# Mutating a minibinder against a Hydrogenophaga iron-sulfur domain

A tryptophan flanked by two prolines distinguishes one loop of the target, a 2Fe-2S iron-sulfur cluster binding domain-containing protein from Hydrogenophaga. The binder was a helical miniprotein of 79 residues.

Target sequence: MTIEPDESVPNGLPSPADQPRALSIRLHPSGRTVGVRPDQTIWAALDAAGVMWPVSCRNGSCRTCIGRLLAGEVRYTVPWPGLLPEEKAGGHVLPCVACPVTSVVLAPAEA

Starting binder: SELARELREQLDHLKRMPFEELRRNLEHIIRMAELYLAELRRMAREARSPEERREMLRVADEFEREFRALVEEVRRRAQ

Predicted starting complex, target first:
Amino acid sequence: MTIEPDESVPNGLPSPADQPRALSIRLHPSGRTVGVRPDQTIWAALDAAGVMWPVSCRNGSCRTCIGRLLAGEVRYTVPWPGLLPEEKAGGHVLPCVACPVTSVVLAPAEA
Amino acid sequence: SELARELREQLDHLKRMPFEELRRNLEHIIRMAELYLAELRRMAREARSPEERREMLRVADEFEREFRALVEEVRRRAQ
Repeated sequence: MTIEPDESVPNGLPSPADQPRALSIRLHPSGRTVGVRPDQTIWAALDAAGVMWPVSCRNGSCRTCIGRLLAGEVRYTVPWPGLLPEEKAGGHVLPCVACPVTSVVLAPAEA
Repeated sequence: SELARELREQLDHLKRMPFEELRRNLEHIIRMAELYLAELRRMAREARSPEERREMLRVADEFEREFRALVEEVRRRAQ
């Protein structure tokens, strides 16, 4: 009999379907994985995990935190994130004002 | 241009935004408008034809005029 890892919450808690599911940030190319909540910005989760990620304004206007979203979806906490149309089309993201909708794969801007 | 079209769309959106949301985010919105205007004007300098350049600059100038009026109105109502 094969025993698989149990990801469910302990019995006796309120319905697990009502709790936010843990999402992940996979960093490319290192492959490092960082946990993130849907109500948490990607940058905040990286910072809490000790991952160095560029930031300055933290309000989405200066674009210092810009990276590439290789997979997954985000929502923004500001009404007009500081991305130009071609950057949005190219898959760029502002982790300082982006919260995950799904687990994501994040890469730094090209060096 | 795609940027010119998106800039006009953002202006329409801002005009429909509830006052309190606009006020709370005003500084950020100003920075974004400056970013888009600077980029549109940069693209106009590099435009392949004088007609395209004139159209880009016309859109930028129109947006800037209307956006400044919006910002002044928000600041006046907030004080």

Every structure, and every gain or loss described here, was computed rather than measured. Each variant was made from, and compared with, the best design so far, called the parent sequence. All mutations were in the binder.

## 1. E6S/L35Y

Glu6 in helix 1 became serine and Leu35 in helix 2 became tyrosine. Neither had assignable contacts, because the starting binder could not be placed reliably on the target. The modelled interaction weakened, and the pose remained too uncertain to suggest why.

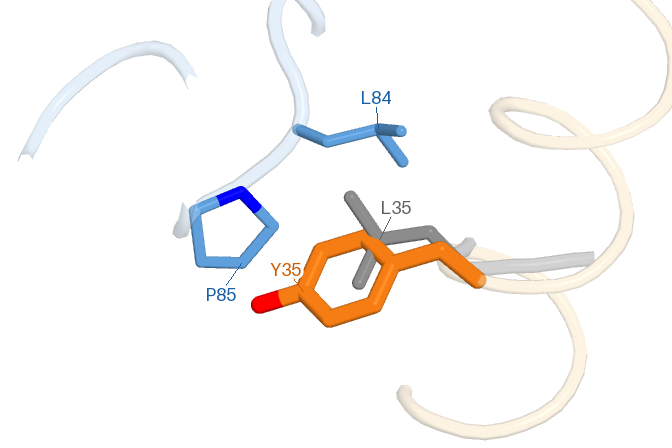
L35Y near target Leu84 and Pro85, with the old binder overlaid on the new pose, the old side chain in gray, the new in orange and target residues in blue. Throughout, dashed lines are the polar contacts of just the one model drawn; the text follows the consensus of the predictions, so the two can differ.

## 2. L7F/Q10N

Helix 1 received an aromatic ring in place of Leu7 and a shorter amide in place of Gln10, neither of which had known partners. The result was a weaker modelled interaction, again with no dependable pose to interpret.

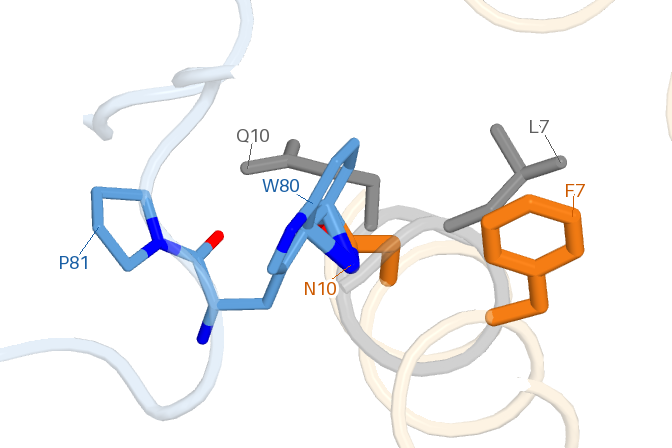
L7F/Q10N near target Trp80 and Pro81, with the old binder overlaid on the new pose.

## 3. H28A/I29F

His28 and Ile29, helix 2 neighbours also without established contacts, became alanine and phenylalanine. The modelled interaction grew stronger, and this variant became the parent sequence. A defined pose emerged: Phe29 lay against target Pro79 and Trp80, while Ala28 grazed target Asn59 and Ser61. An aromatic ring plausibly suited the proline and indole surfaces, although removing histidine may also have helped.

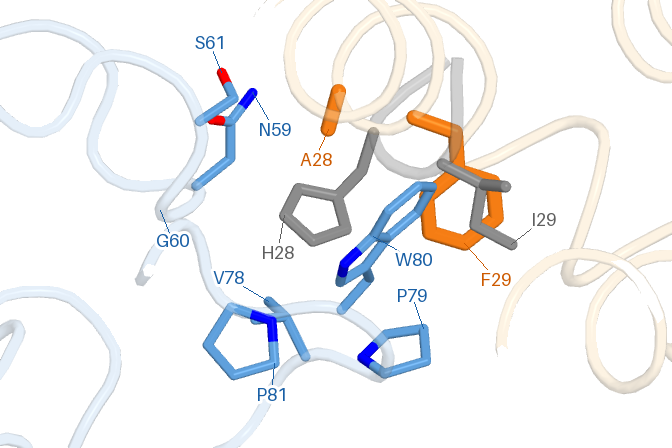
H28A/I29F with target Asn59, Ser61, Pro79 and Trp80.

## 4. F29Y/R31T

This variant added a hydroxyl to Phe29, the partner of target Pro79 and Trp80, and shortened Arg31, which rested on target Ser61. The modelled interaction was weaker, and the pose became uncertain. The hydroxyl may have been awkward to bury, or threonine too short to reach the serine.

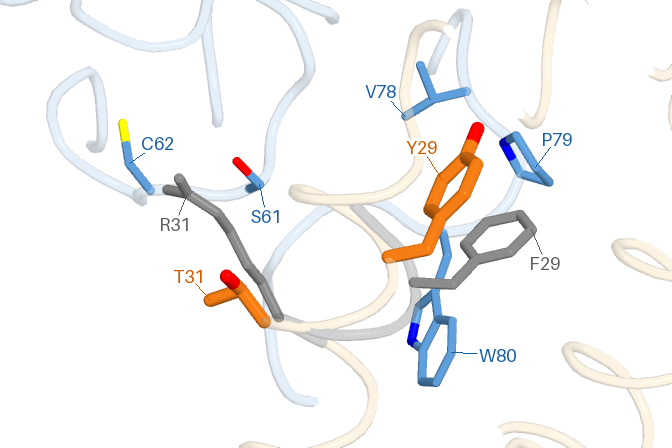
F29Y/R31T with target Ser61, Pro79 and Trp80.

## 5. E21V/F29Q

Valine replaced helix 2 residue Glu21, which only brushed target Pro79, and glutamine replaced the Phe29 ring on Pro79 and Trp80. A much weaker modelled interaction followed, without a reliable pose. A polar amide was probably a poor match for those rings, though the valine's share was unknown.

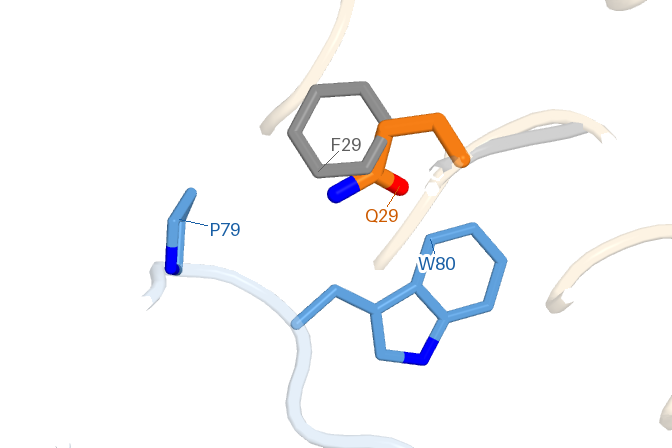
F29Q near target Pro79 and Trp80, with the variant overlaid on the parent's pose.

## 6. N25L/R31E

Asn25 in helix 2, which had no consistent target partner, became leucine, while Arg31, beside target Ser61, reversed its charge. The modelled interaction weakened sharply and the binder lost its defined placement. Glutamate may have lacked arginine's reach and its ability to donate hydrogen bonds.

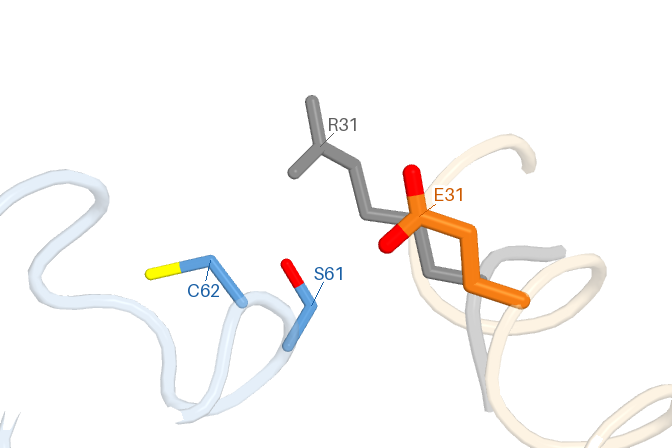
R31E near target Ser61 and Cys62.

## 7. R31A/Y36W

Arg31, on target Ser61, was trimmed to alanine, and Tyr36 in helix 2 was enlarged to tryptophan. The tyrosine had contacted target Trp80, Leu84 and Pro85 and hydrogen-bonded to the Leu83 backbone. The pair weakened the modelled interaction and left no trustworthy pose. Tryptophan, although aromatic, probably could not reproduce that bond's geometry, and alanine offered Ser61 little.

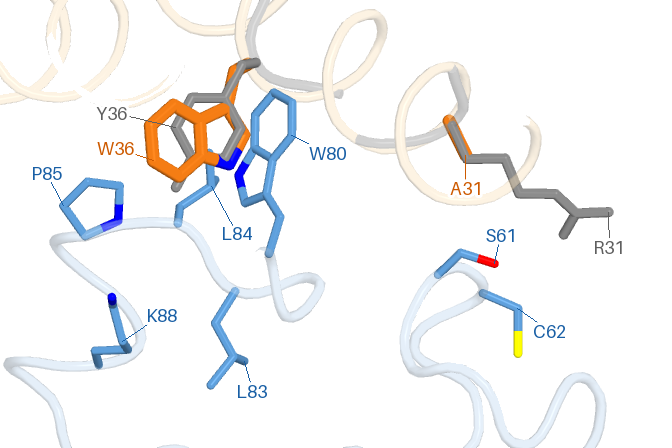
R31A/Y36W with target Ser61, Trp80, Leu83, Leu84 and Pro85.

## 8. E21S/A33L

Two light helix 2 contacts were altered, those of Glu21 with target Pro79 and Ala33 with target Trp80. The modelled interaction became far weaker, with no settled pose. Such marginal contacts did not explain the loss, although leucine may have crowded the tryptophan or the binder's own core.

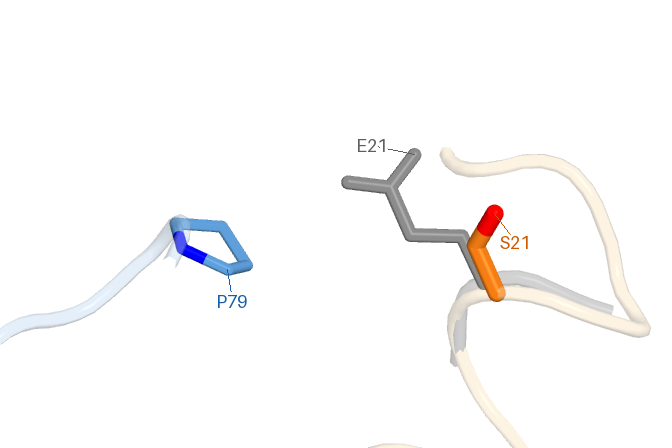
E21S near target Pro79, with the variant overlaid on the parent's pose.

## 9. E6M/A28I

Methionine replaced Glu6, which lay on target Pro85 and formed a salt bridge with Lys88. Isoleucine replaced Ala28, at the edge of target Asn59 and Ser61. Together they greatly weakened the modelled interaction, and the pose was no longer dependable. Methionine could not preserve the charge pair, and branched isoleucine may have fitted poorly against the loop.

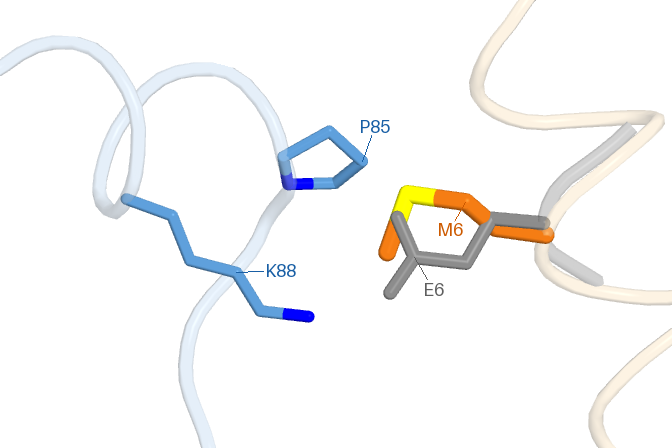
E6M near target Pro85 and Lys88, with the variant overlaid on the parent's pose.

## 10. E6M/Y36M

Methionines replaced both Glu6, the partner of target Pro85 and Lys88, and Tyr36, which spanned target Trp80, Leu83, Leu84 and Pro85. The modelled interaction was much weaker, and placement was uncertain. Flexible nonpolar chains presumably could not compensate for a salt bridge, an aromatic ring and a hydrogen bond.

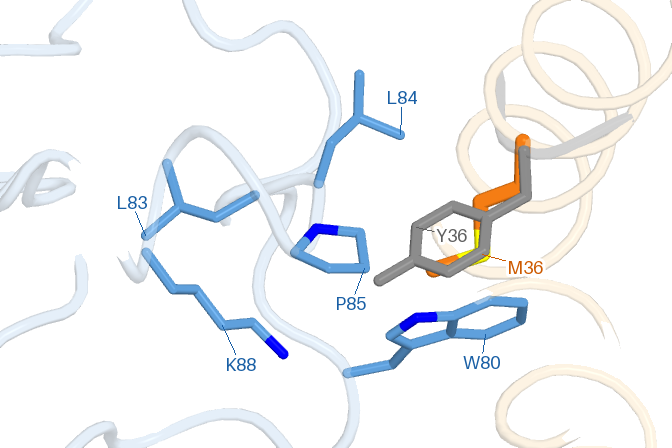
Y36M near target Trp80, Leu83, Leu84 and Pro85, with the variant overlaid on the parent's pose.

## 11. A28L/F29T

Ala28, skimming target Asn59 and Ser61, grew to leucine, while Phe29, on Pro79 and Trp80, shrank to threonine. This exchange gave a weaker modelled interaction and no secure pose. Bulk at position 28 apparently could not substitute for the ring next door.

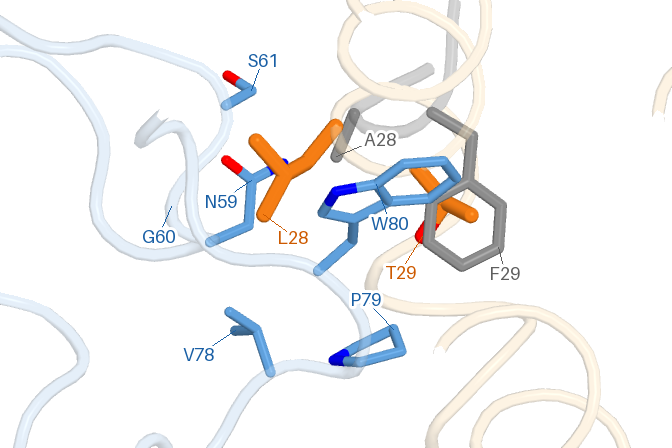
A28L/F29T with target Asn59, Ser61, Pro79 and Trp80.

## 12. E21I/F29L

Aliphatic residues replaced Glu21, at the fringe of target Pro79, and Phe29, against Pro79 and Trp80. The modelled interaction fell to a far weaker level, and the pose was unresolved. Hydrophobicity alone seemed insufficient at position 29, although every replacement of phenylalanine had come with a second mutation.

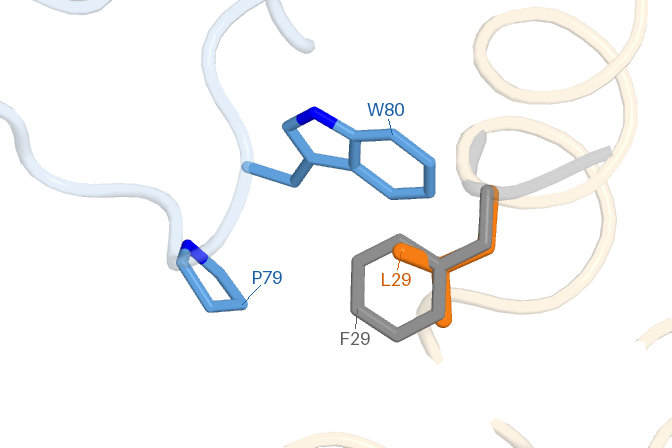
F29L near target Pro79 and Trp80, with the variant overlaid on the parent's pose.

## 13. L35F/Y36R

Leu35, which touched target Arg63 and Leu84, became phenylalanine. Tyr36, bonded to the target Leu83 backbone amid Trp80, Leu84 and Pro85, became arginine. The variant showed a much weaker modelled interaction and no clear placement. Like tryptophan and methionine, arginine probably failed to match tyrosine's combination of a flat ring and a well-placed hydroxyl.

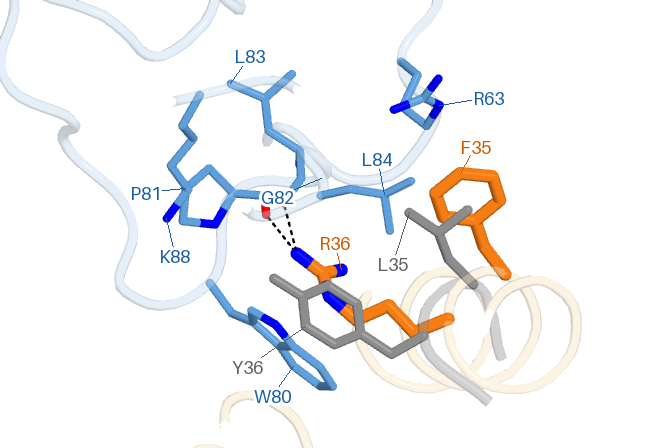
L35F/Y36R with target Arg63, Trp80, Leu83 and Leu84.

## 14. Q10N/M32V

Gln10, on target Trp80, and helix 2 residue Met32, on target Trp80, Pro81 and Gly82, were both shortened. The modelled interaction became far stronger, making this the new parent sequence. Asn10 and Val32 kept those contacts, and Val32 added Ser61. Elsewhere, Ala33 settled onto target Trp80, Leu35 reached Gly82 and Tyr36 packed against Leu83. Smaller side chains may have let helix 2 sit closer to the loop, but neither mutation was tested alone.

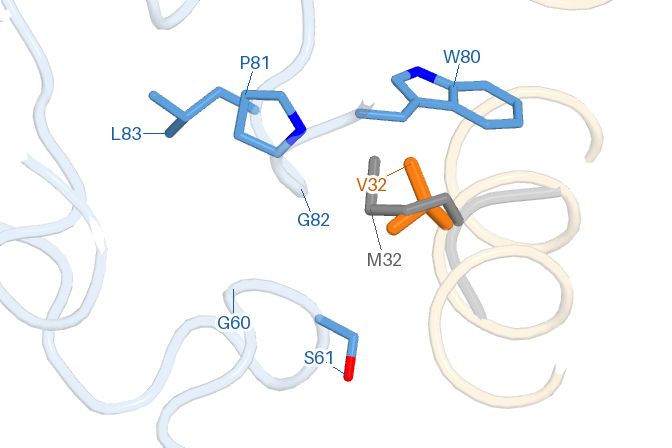
M32V with target Ser61, Trp80, Pro81 and Gly82.

## 15. L3E/A28L

Leu3, on target Pro85 from helix 1, became glutamate, and Ala28, lightly touching target Asn59 and Ser61, became leucine. The modelled interaction weakened greatly. Glu3 still met Pro85 but brought a negative charge near target Glu86. Leu28 contacted target Asn59, Gly60, Ser61 and Val78, while Val32 lost Ser61. Charge repulsion, wedging by the leucine, or both could have outweighed the added contact.

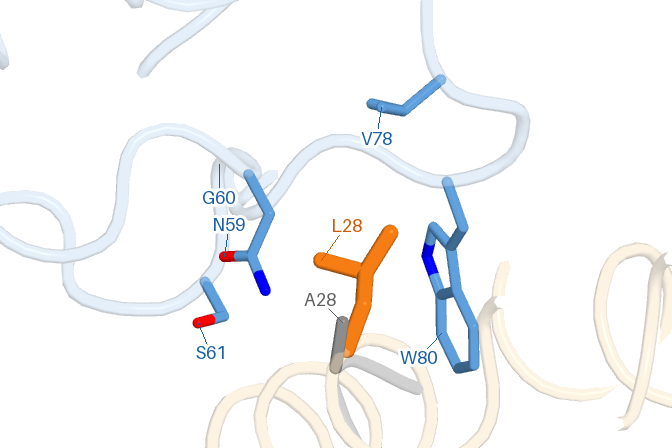
A28L with target Asn59, Gly60, Ser61 and Val78.

## 16. E2T/H13M

In helix 1, threonine replaced Glu2, which rested on target Pro85, and methionine replaced His13, which scarcely reached target Pro79. A stronger modelled interaction resulted, and both mutations entered the parent sequence. Thr2 retained Pro85, and Met13 made fuller contact with Pro79. Better nonpolar coverage of that proline, or less negative charge in the region of target Glu86, may have contributed.

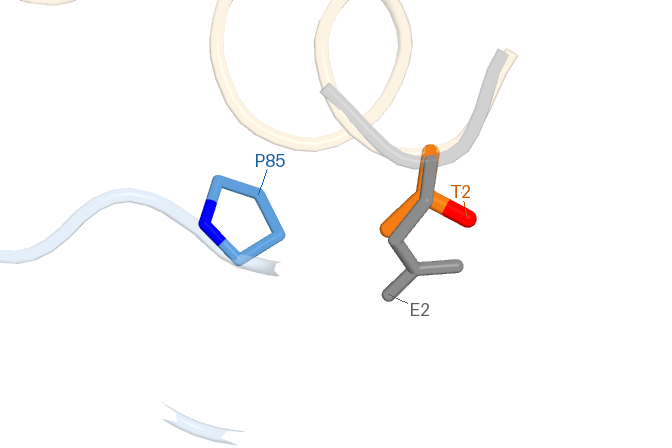
E2T with target Pro85.

## 17. N10M/M13Y

Asn10, against target Trp80, and Met13, against target Pro79, both received larger side chains. The modelled interaction was weaker than that of the parent sequence. Met10 and Tyr13 kept the same partners, so the contacts did not explain the decline.

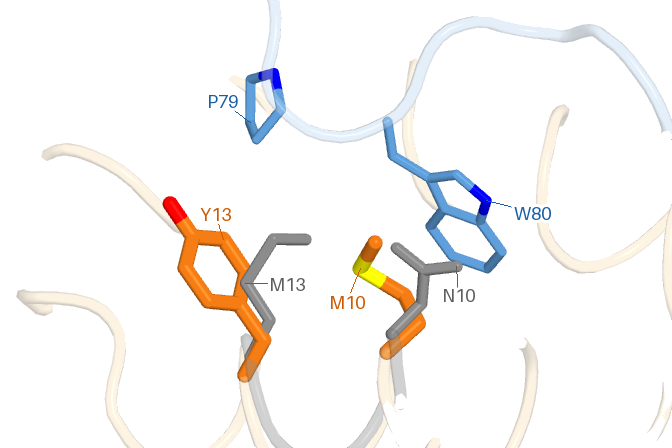
N10M/M13Y with target Pro79 and Trp80.

## The final design and the target's preferences

Variant 16 was the best overall, carrying E2T/Q10N/H13M/H28A/I29F/M32V. Its modelled interaction was far stronger than that of the starting binder, and its interface was predicted with confidence.

Final binder: STLARELRENLDMLKRMPFEELRRNLEAFIRVAELYLAELRRMAREARSPEERREMLRVADEFEREFRALVEEVRRRAQ

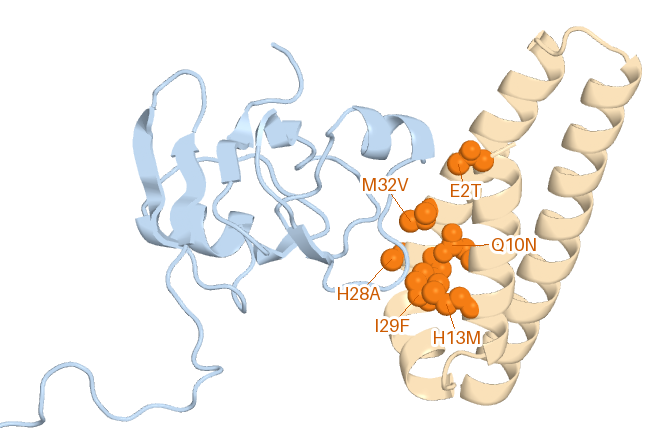
The final complex, with the target in pale blue, the binder in pale orange and side chains differing from the start as orange spheres.

The predictions favored a close, largely nonpolar enclosure of target Trp80, formed by binder Leu7, Asn10, Leu14, Phe29, Val32, Ala33, Tyr36 and Phe63. Target Pro79 was covered by Met13, Met17 and Phe29. Because mutations came in pairs, preferences at single positions remained inferences. Phenylalanine was favored at binder position 29, and tyrosine at 36, where it combined packing with a hydrogen bond to the target Leu83 backbone. Compact side chains were preferred at 10, 28, 32 and 33.

At the edges, the favored design kept Arg31 hydrogen-bonded to target Ser61, Leu35 against target Arg63, Gly82 and Leu84, uncharged Thr2 and Leu3 on target Pro85, and Glu6 paired with target Lys88. The predictions argued against replacing Phe29 or Tyr36, removing Glu6 or Arg31, enlarging the compact positions, or adding negative charge near target Glu86, where binder Glu39 already placed one.